The target was a YbhB/YbcL family Raf kinase inhibitor-like protein from Eubacteriales.

Target sequence: MQEAVNCALQHATGTMEMEVSSRDIVDGEIWPQYGMFGGQIDDDVPTLSFPISIKFAPENTVCYAIKMTDPDSVPLCGYEWFHWTVVNLKESELPENASITMASNMVQGKNDFGKIGYGGPTPPDKPHTYVITVYALDSLVQLENGFTKEQFAEAIEGHILAEASMEGKYSNESGW

Starting binder sequence: QRFSSEELRNMKKRIRRALKTVERMMEPLEEAEGGSDEDDREEIEERKERLQSIRAMLEAMLELVQELQNQ

In silico complex, binder last:
């Protein structure tokens, strides 16, 4: 009740800030099943995406884009590793495994593992902190499954209504 | 033995997942060597050396697990 009232007031005043969260990123940590300790693996790449919830997007939002990256990969390879890119998503709630189960509801890019869709954390040296960014867009974009990270960045440029991020740590130390 | 057969298999799988990531990170660095200026080459070489050290550690861990499986 009070959350719904607060949401309506924020929309009416135009002062609302979009939020992104996941029920399986707890105390800043991504649960083990979504990365290298998980059981859903394709060619050594974790494929089970964690759930995502988006709240308080601008009223004129047409769709969402998602980017998941690893800034802690920069010292290793010179760039942020792209784990997941999504465009043309209209749903604000993504359940666990949406990268596979909702593939027809969105367009997904090629991640840096060479796979289309979600590729989970496999930090090879130490725990890494992953950044999940959601963009609310004012239009659908013209991309096909397998698009590159450069195509992603170019396609959303000039269309972003709002941006929200969350972080999640994934540790390789607990189960070698 | 302290580890079950299932635990050892799972350890090997996780090490392989990390090794695959290291190999994919190495590929662009090996390609960039031939076309970079001198300052870029130093950074590329430093990153390659760091990744090679990580790979060696992971390979040594894999060998240890395989030895434990043979006991």
């Amino acid at each position: 009740m009070q959350e719904a009232v607060n949401c309506a007031l924020q929309h009416a005043t135009g002062t609302m800030e979009m939020e992104v969260s996941s029920r399986d990123i707890v105390d800043g940590e991504i649960w083990p099943q979504y990365g290298m300790f998980g059981g859903q693996i394709d060619d050594d790449v974790p494929t089970l995406s964690f759930p995502i919830s988006i709240k308080f997007a601008p009223e004129n939002t047409v769709c969402y884009a998602i980017k998941m990256t690893d800034p802690d990969s920069v010292p290793l390879c010179g760039y942020e590793w792209f784990h997941w890119t999504v465009v043309n998503l209209k749903e604000s709630e993504l359940p666990e495994n949406a990268s596979i189960t909702m593939a027809s509801n969105m367009v997904q890019g090629k991640n840096d593992f060479g796979k289309i869709g979600y590729g989970g954390p496999t930090p090879p040296d130490k725990p890494h902190t992953y950044v999940i960014t959601v963009y609310a867009l004012d239009s659908l974009v013209q991309l096909e499954n397998g698009f590159t990270k450069e195509q992603f960045a170019e396609a959303i440029e000039g269309h972003i209504l709002a941006e929200a991020s969350m972080e999640g740590k994934y540790s390789n130390e607990s189960g070698w | 033995q302290r580890f079950s057969s299932e635990e050892l298999r799972n350890m090997k799988k996780r090490i392989r997942r990390a090794l695959k990531t290291v190999e994919r990170m190495m590929e662009p660095l090996e390609e960039a060597e031939g076309g970079s200026d001198e300052d870029d080459r130093e950074e590329i070489e430093e990153r390659k050396e760091r990744l090679q050290s990580i790979r060696a550690m992971l390979e040594a861990m894999l060998e240890l697990v395989q030895e434990l499986q043979n006991q």

Binding was never measured, and every structure and outcome described here is a computed prediction.

With Arg47Thr, the binder was predicted to rank far below the parent sequence, at this point the starting design. Arg47, in the binder's second helix, had rested against the target's Leu76, Cys77 and Gly78. The threonine design could not be placed reliably on the target, perhaps because a short, branched side chain lacked the reach to cover that stretch.

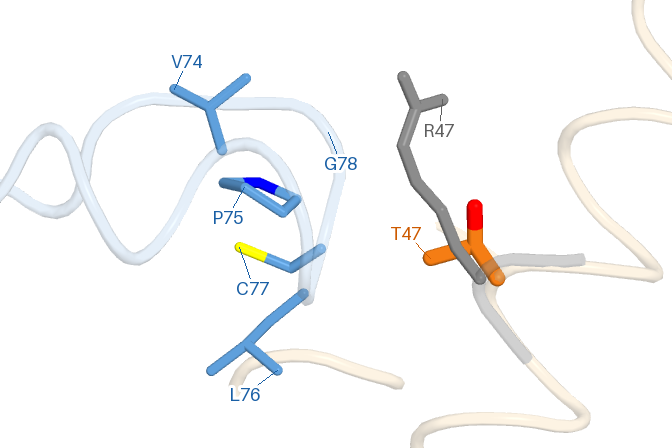
Arg47Thr near the target's Val74 to Gly78, with the old side chain in gray, the new one in orange and target residues in blue. In every panel, a dashed line is a polar contact in that particular model; a bond that most other predictions lack is treated as absent in the text.

Predicted affinity after Met25Phe improved. Met25, in the first helix, had touched the target's Leu76, Cys77 and Trp81, and phenylalanine kept these partners while adding Ser73 and Pro124. The broad ring probably filled this largely nonpolar site better than a slender methionine. Nearby, the binder's Pro28 gained contact with the target's Tyr79, while its Arg24 lost a hydrogen bond to the backbone of Phe113. This design became the parent sequence.

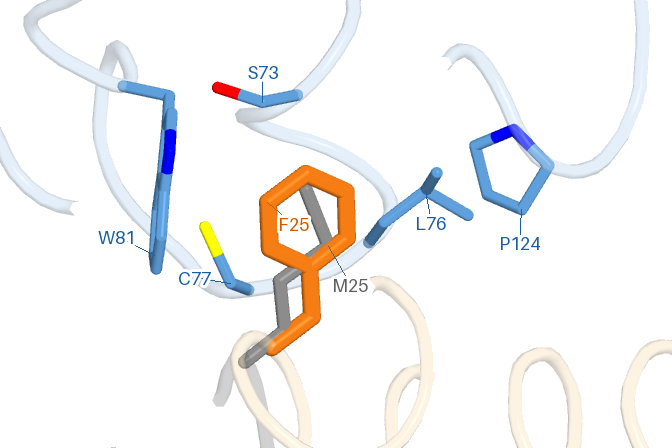
Met25Phe among the target's Ser73, Leu76, Cys77, Trp81 and Pro124.

Within the binder, Asn10Met and Ala18Gln together increased the modelled affinity. Position 10 made no lasting target contact with either residue. Further along the first helix, Ala18 had lain against the target's Pro124 and Trp176. Glutamine kept Pro124, exchanged Trp176 for Met36 and formed a hydrogen bond to the backbone of Pro123. Elsewhere, the binder's Arg24 gained a salt bridge to the target's Asp43, and its Arg14 lost Gly175 and Trp176. An amide long enough to reach the target's backbone was a plausible source of the gain, though neither replacement was tested alone. Both were carried forward.

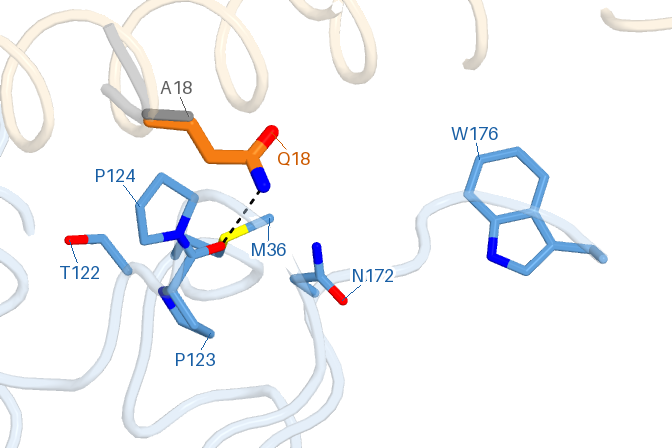
Ala18Gln beside the target's Met36, Pro123, Pro124 and Trp176.

The computed verdict on Arg14Trp with Phe25Thr was greatly reduced binding. In the parent sequence, Arg14 had leaned on the target's Phe37, and Phe25 had occupied the site around Leu76 and Trp81. No dependable pose emerged for the new design. Threonine presumably left much of the ring's space empty, although a bulky tryptophan at position 14 could also have been responsible.

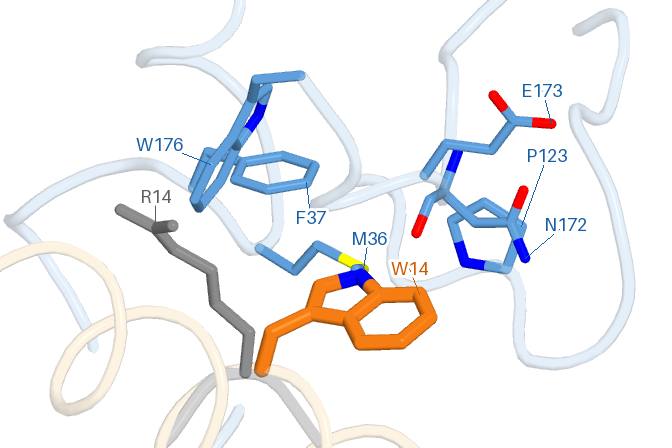
Arg14Trp laid onto the earlier design's pose, near the target's Met36, Phe37 and Trp176.

With Arg14Lys and Val22Met, the binder likely ranked far below the parent sequence. Lysine kept the target's Phe37, added Met36 and hydrogen-bonded to the backbone of Asn172, while methionine touched Pro124 as valine had. These local contacts did not explain the decline. Contacts lost elsewhere, between the binder's Met11, Thr21 and Phe25 and the target's Trp176, Pro124 and Ser73, respectively, hinted that the first helix sat differently.

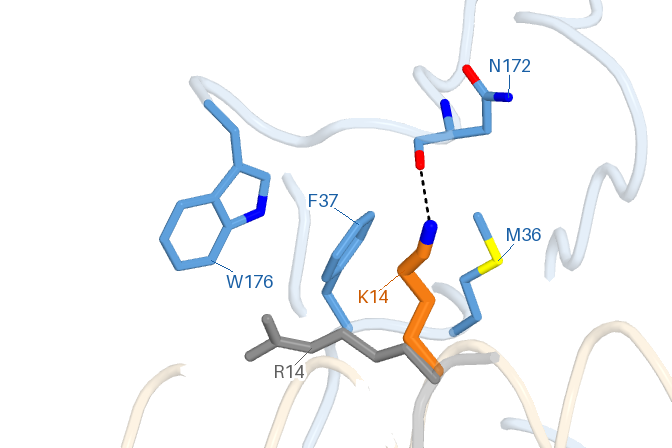
Arg14Lys with the target's Met36, Phe37, Asn172 and Trp176.

Expected affinity after Phe25His and Arg47Met fell sharply, and the binder's position became uncertain. Histidine put a smaller, polar ring where phenylalanine had met the target's Leu76, Cys77 and Trp81. Methionine could not supply the hydrogen bond that Arg47 made in the parent sequence to the backbone of the target's Val74. Either loss might have mattered, since both residues gripped the same short target helix.

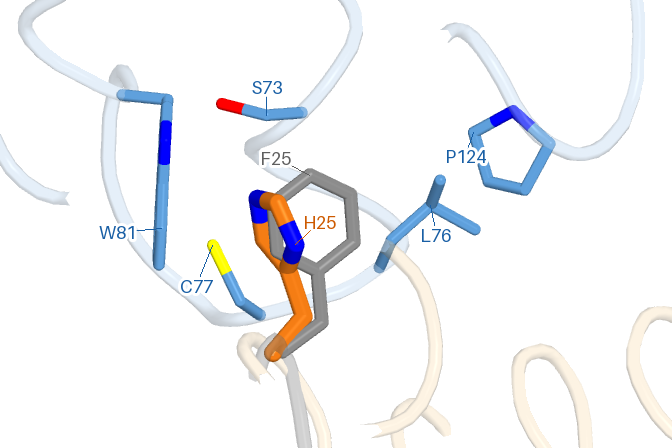
Phe25His laid onto the earlier design's pose, among the target's Ser73, Leu76, Cys77, Trp81 and Pro124.

The Thr21Lys replacement greatly decreased the binder's predicted affinity. Thr21, on the first helix, had hydrogen-bonded to the target's Thr122 and touched Pro124. With lysine, no convincing arrangement of the complex was found. The position appeared to suit a compact hydroxyl-bearing residue, with little tolerance for a long, charged one.

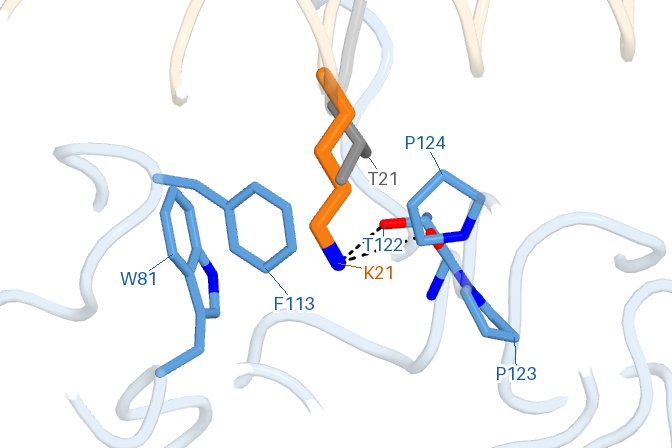
Thr21Lys near the target's Trp81, Phe113 and Thr122 to Pro124.

For Arg50Gln with Leu51Ala, the modelled verdict was much weaker binding, again without a reliable pose. Both second-helix residues had pressed on the target's Leu76, and Arg50 had also donated a hydrogen bond to the backbone of Pro75. Shortening them together probably uncovered the leucine and put that bond at risk, but their contributions could not be separated.

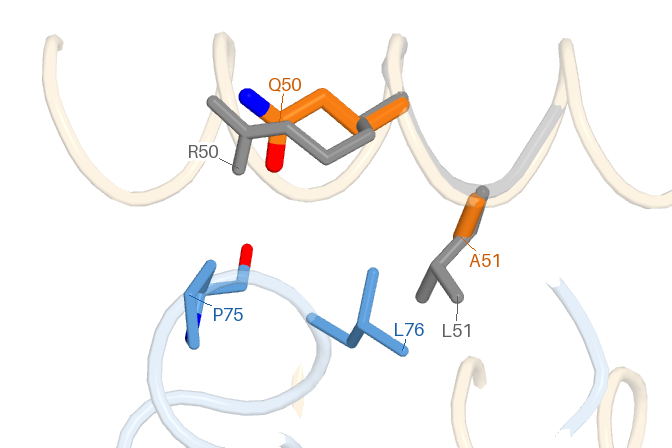
Arg50Gln and Leu51Ala laid onto the earlier design's pose, beside the target's Pro75 and Leu76.

With Arg47Gln, the binder was expected to rank below the parent sequence. Arginine had run along the target's Pro75 to Gly78 and hydrogen-bonded to the backbone of Val74, whereas glutamine retained only Leu76. Together with the threonine and methionine designs, this suggested a need for both length and a hydrogen-bonding tip. Arginine's positive charge may also have suited the exposed carbonyl groups at the end of the target helix.

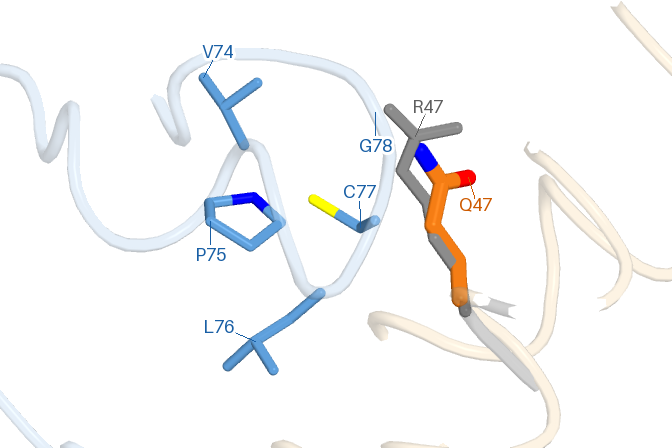
Arg47Gln alongside the target's Val74 to Gly78.

Computed affinity after Arg24Leu and Pro28Val improved greatly. Leucine kept arginine's contacts with the target's Trp81 and Phe113, while giving up a salt bridge and a backbone hydrogen bond to Asp43. One turn along the first helix, valine retained proline's contact with the target's Tyr79 and added Trp81. Nonpolar side chains probably suited this aromatic patch, and removing proline may have steadied the helix by restoring a backbone hydrogen bond donor. The gain belonged to the pair, and came even though the binder's Thr21 and Phe25 lost contact with the target's Pro124. This design became the parent sequence.

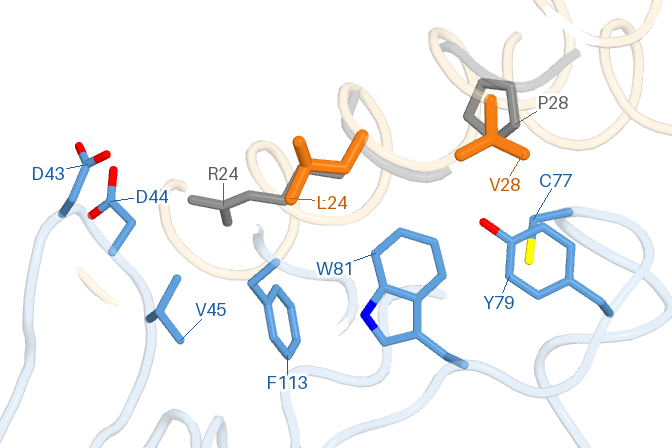
Arg24Leu and Pro28Val with the target's Asp43, Tyr79, Trp81 and Phe113.

Within the binder, Lys13Arg and Arg17Ala did not appreciably alter predicted affinity. Arg17 had hydrogen-bonded to the backbone of the target's Met36 and Gly38 and lain against Met36, Ile41 and Asp44; alanine touched only Thr122. One helical turn away, where Lys13 had made no sustained contact, Arg13 took over the Gly38 bond and the Ile41 contact. One arginine may have compensated for the other, or these contacts may have contributed little. The parent sequence was kept.

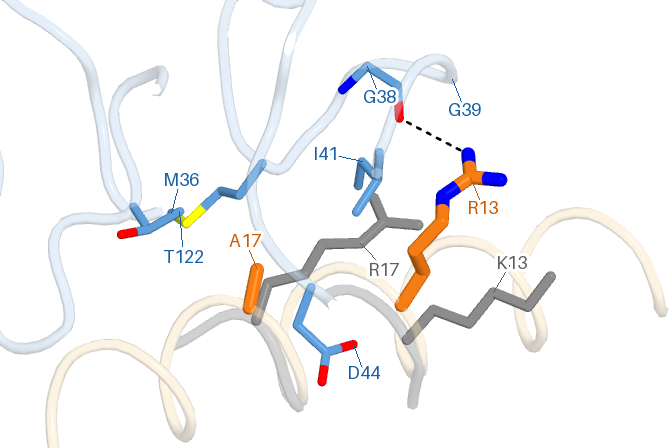
Arg17Ala and Lys13Arg near the target's Met36, Gly38, Ile41, Asp44 and Thr122.

The predicted verdict on Leu29Asp with Leu68Glu was essentially unchanged binding. Leu29, late in the first helix, had rested on the target's Cys77, while aspartate only grazed Leu76 and Cys77. Position 68 stayed clear of the target. The binder's Val28 picked up Cys77, possibly covering for the leucine, and its Arg47 lost the bond to the target's Val74 without evident cost. Neither replacement was retained.

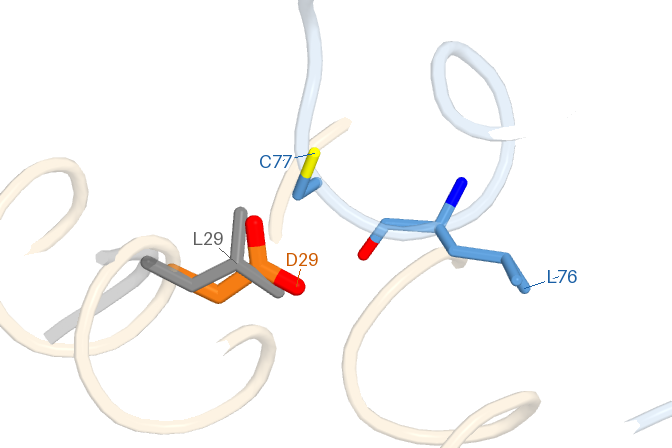
Leu29Asp beside the target's Leu76 and Cys77.

With Thr21Arg and Leu24Val, the binder likely ranked far below the parent sequence. Arginine lost threonine's hydrogen bond to the target's Thr122 and spread across Trp81, Phe113 and Thr122. The shorter valine kept Trp81 but no longer reached Phe113. The binder's Arg17 also lost its bond to the target's Gly38, and its Lys20 switched salt-bridge partners from Asp43 to Asp44. The result echoed the lysine design in suggesting that position 21 disfavored long cations, although thinner packing at position 24 may have contributed.

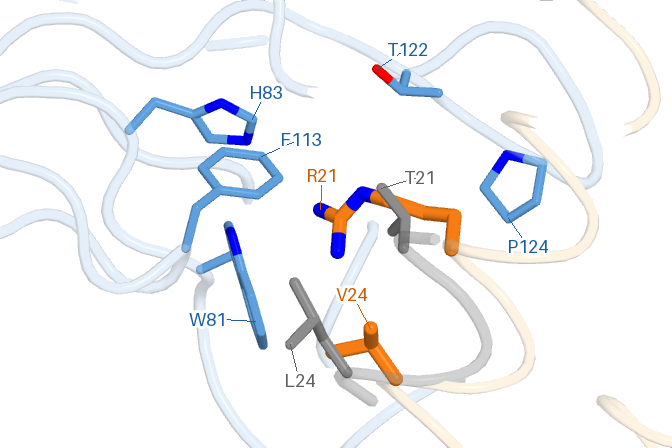
Thr21Arg and Leu24Val with the target's Trp81, Phe113, Thr122 and Pro124.

Modelled affinity after Leu29Asp and Gly34Arg was about the same. Aspartate again traded leucine's packing on the target's Cys77 for a glancing contact, while the binder's Val28 gained Cys77 and its Arg47 lost the Val74 bond. Position 34, at the end of the first helix, engaged the target with neither residue. Position 29 thus seemed peripheral enough to accept a charge, but the parent sequence stayed in place.

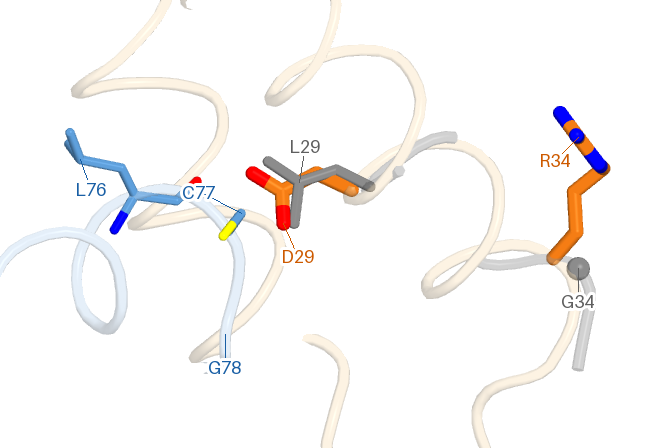
Leu29Asp and Gly34Arg, with the target's Leu76, Cys77 and Gly78.

The Val28Leu replacement decreased the binder's expected affinity. Valine had touched the target's Tyr79 and Trp81; leucine kept Tyr79 but exchanged Trp81 for Cys77. Of proline, valine and leucine, only valine reached the tryptophan, which suggested that its compact, branched shape mattered more than added nonpolar bulk.

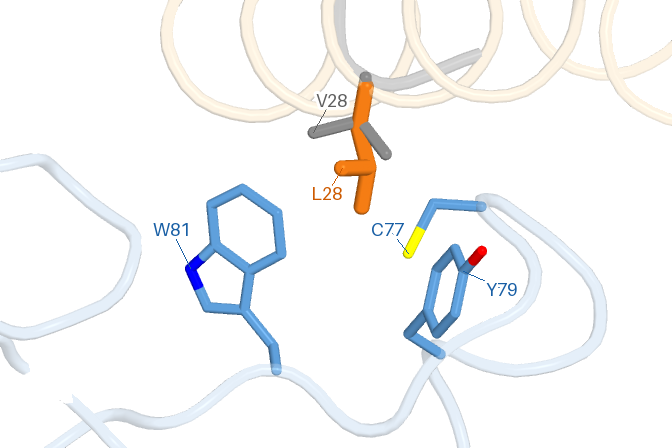
Val28Leu among the target's Cys77, Tyr79 and Trp81.

For Lys13Arg alone, the computed verdict was unchanged binding, and the replacement was not kept. Neither residue made a persistent target contact. Arg13 had reached the target's Gly38 and Ile41 only when the binder's Arg17 was shortened, so the two arginines appeared to be alternative ways of serving the same loop.

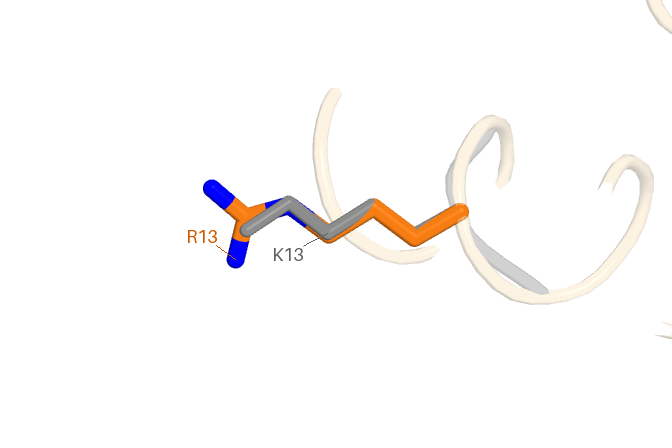
Lys13Arg, with no target residue close enough to be drawn.

With Arg2Gly and Gly34Arg, the binder was predicted to rank alongside the parent sequence, which was retained. Position 2 lay in the binder's N-terminal loop and position 34 at the end of its first helix. Neither held a target contact before or after, which probably explained why moving a charge between them mattered so little.

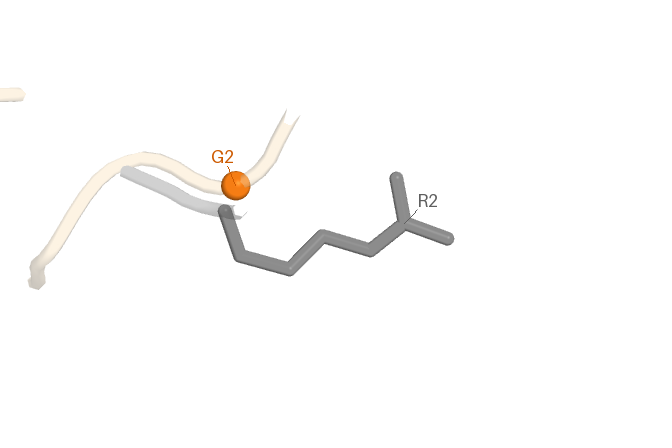
Arg2Gly, with no target residue near enough to be shown.

Predicted affinity after Asp37Gly and Glu49Ala was essentially unchanged. Asp37, in the loop between the binder's helices, and Glu49, in the second helix, had no stable contact with the target, nor did their replacements. Removing these negative charges offered no evident advantage, and the parent sequence was kept.

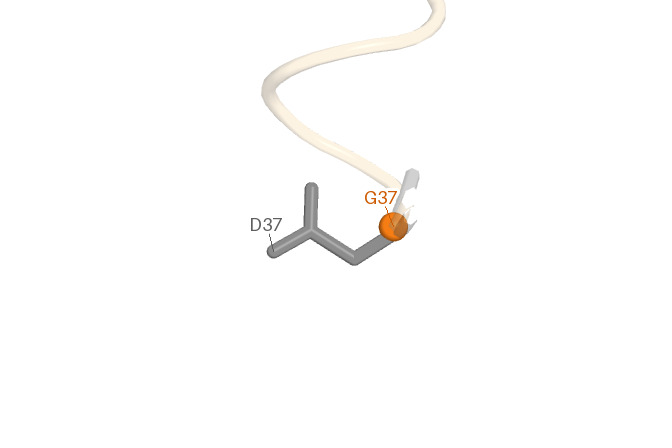
Asp37Gly, with no target residue within drawing range.

The best design overall was the one produced by Arg24Leu and Pro28Val, which also carried Met25Phe, Asn10Met and Ala18Gln. It was predicted to bind far better than the starting design, with a confidently modelled interface.

Final binder sequence: QRFSSEELRMMKKRIRRQLKTVELFMEVLEEAEGGSDEDDREEIEERKERLQSIRAMLEAMLELVQELQNQ

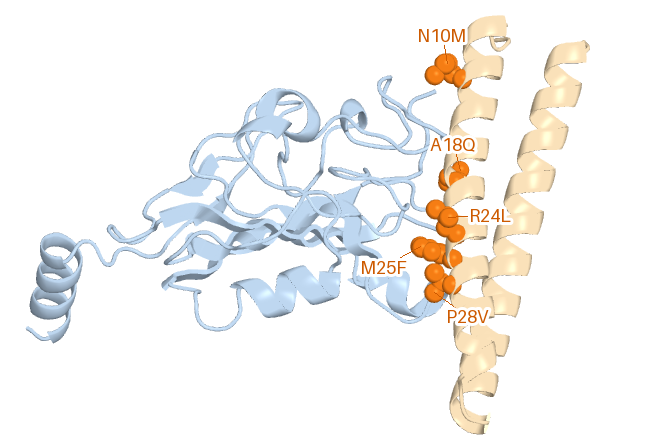
The whole final complex, with the target in pale blue, the binder in pale orange and side chains that differ from the start as orange spheres.

For this target, the predictions favored a well-fitted nonpolar cluster on the binder's first helix: leucine at 24 against the target's Trp81 and Phe113, phenylalanine at 25 against Leu76, Cys77 and Trp81, and valine at 28 against Tyr79 and Trp81. Beside it, they favored a small hydrogen-bonding threonine at 21 for the target's Thr122 and, less certainly, glutamine at 18 for the backbone of Pro123. On the second helix, the preference was for a long arginine at 47, with Arg50 and Leu51 kept around the target's Pro75 and Leu76.

The predictions argued against long cations at binder position 21, shorter side chains at 47, leucine at 28 and trimming 50 and 51 together. Small or polar residues at 25, valine at 24 and changes at 14 or 22 also warranted caution, though they were tried only in pairs. The salt bridge from position 24 appeared dispensable, position 29 tolerated aspartate, and replacements away from the interface brought no clear predicted benefit.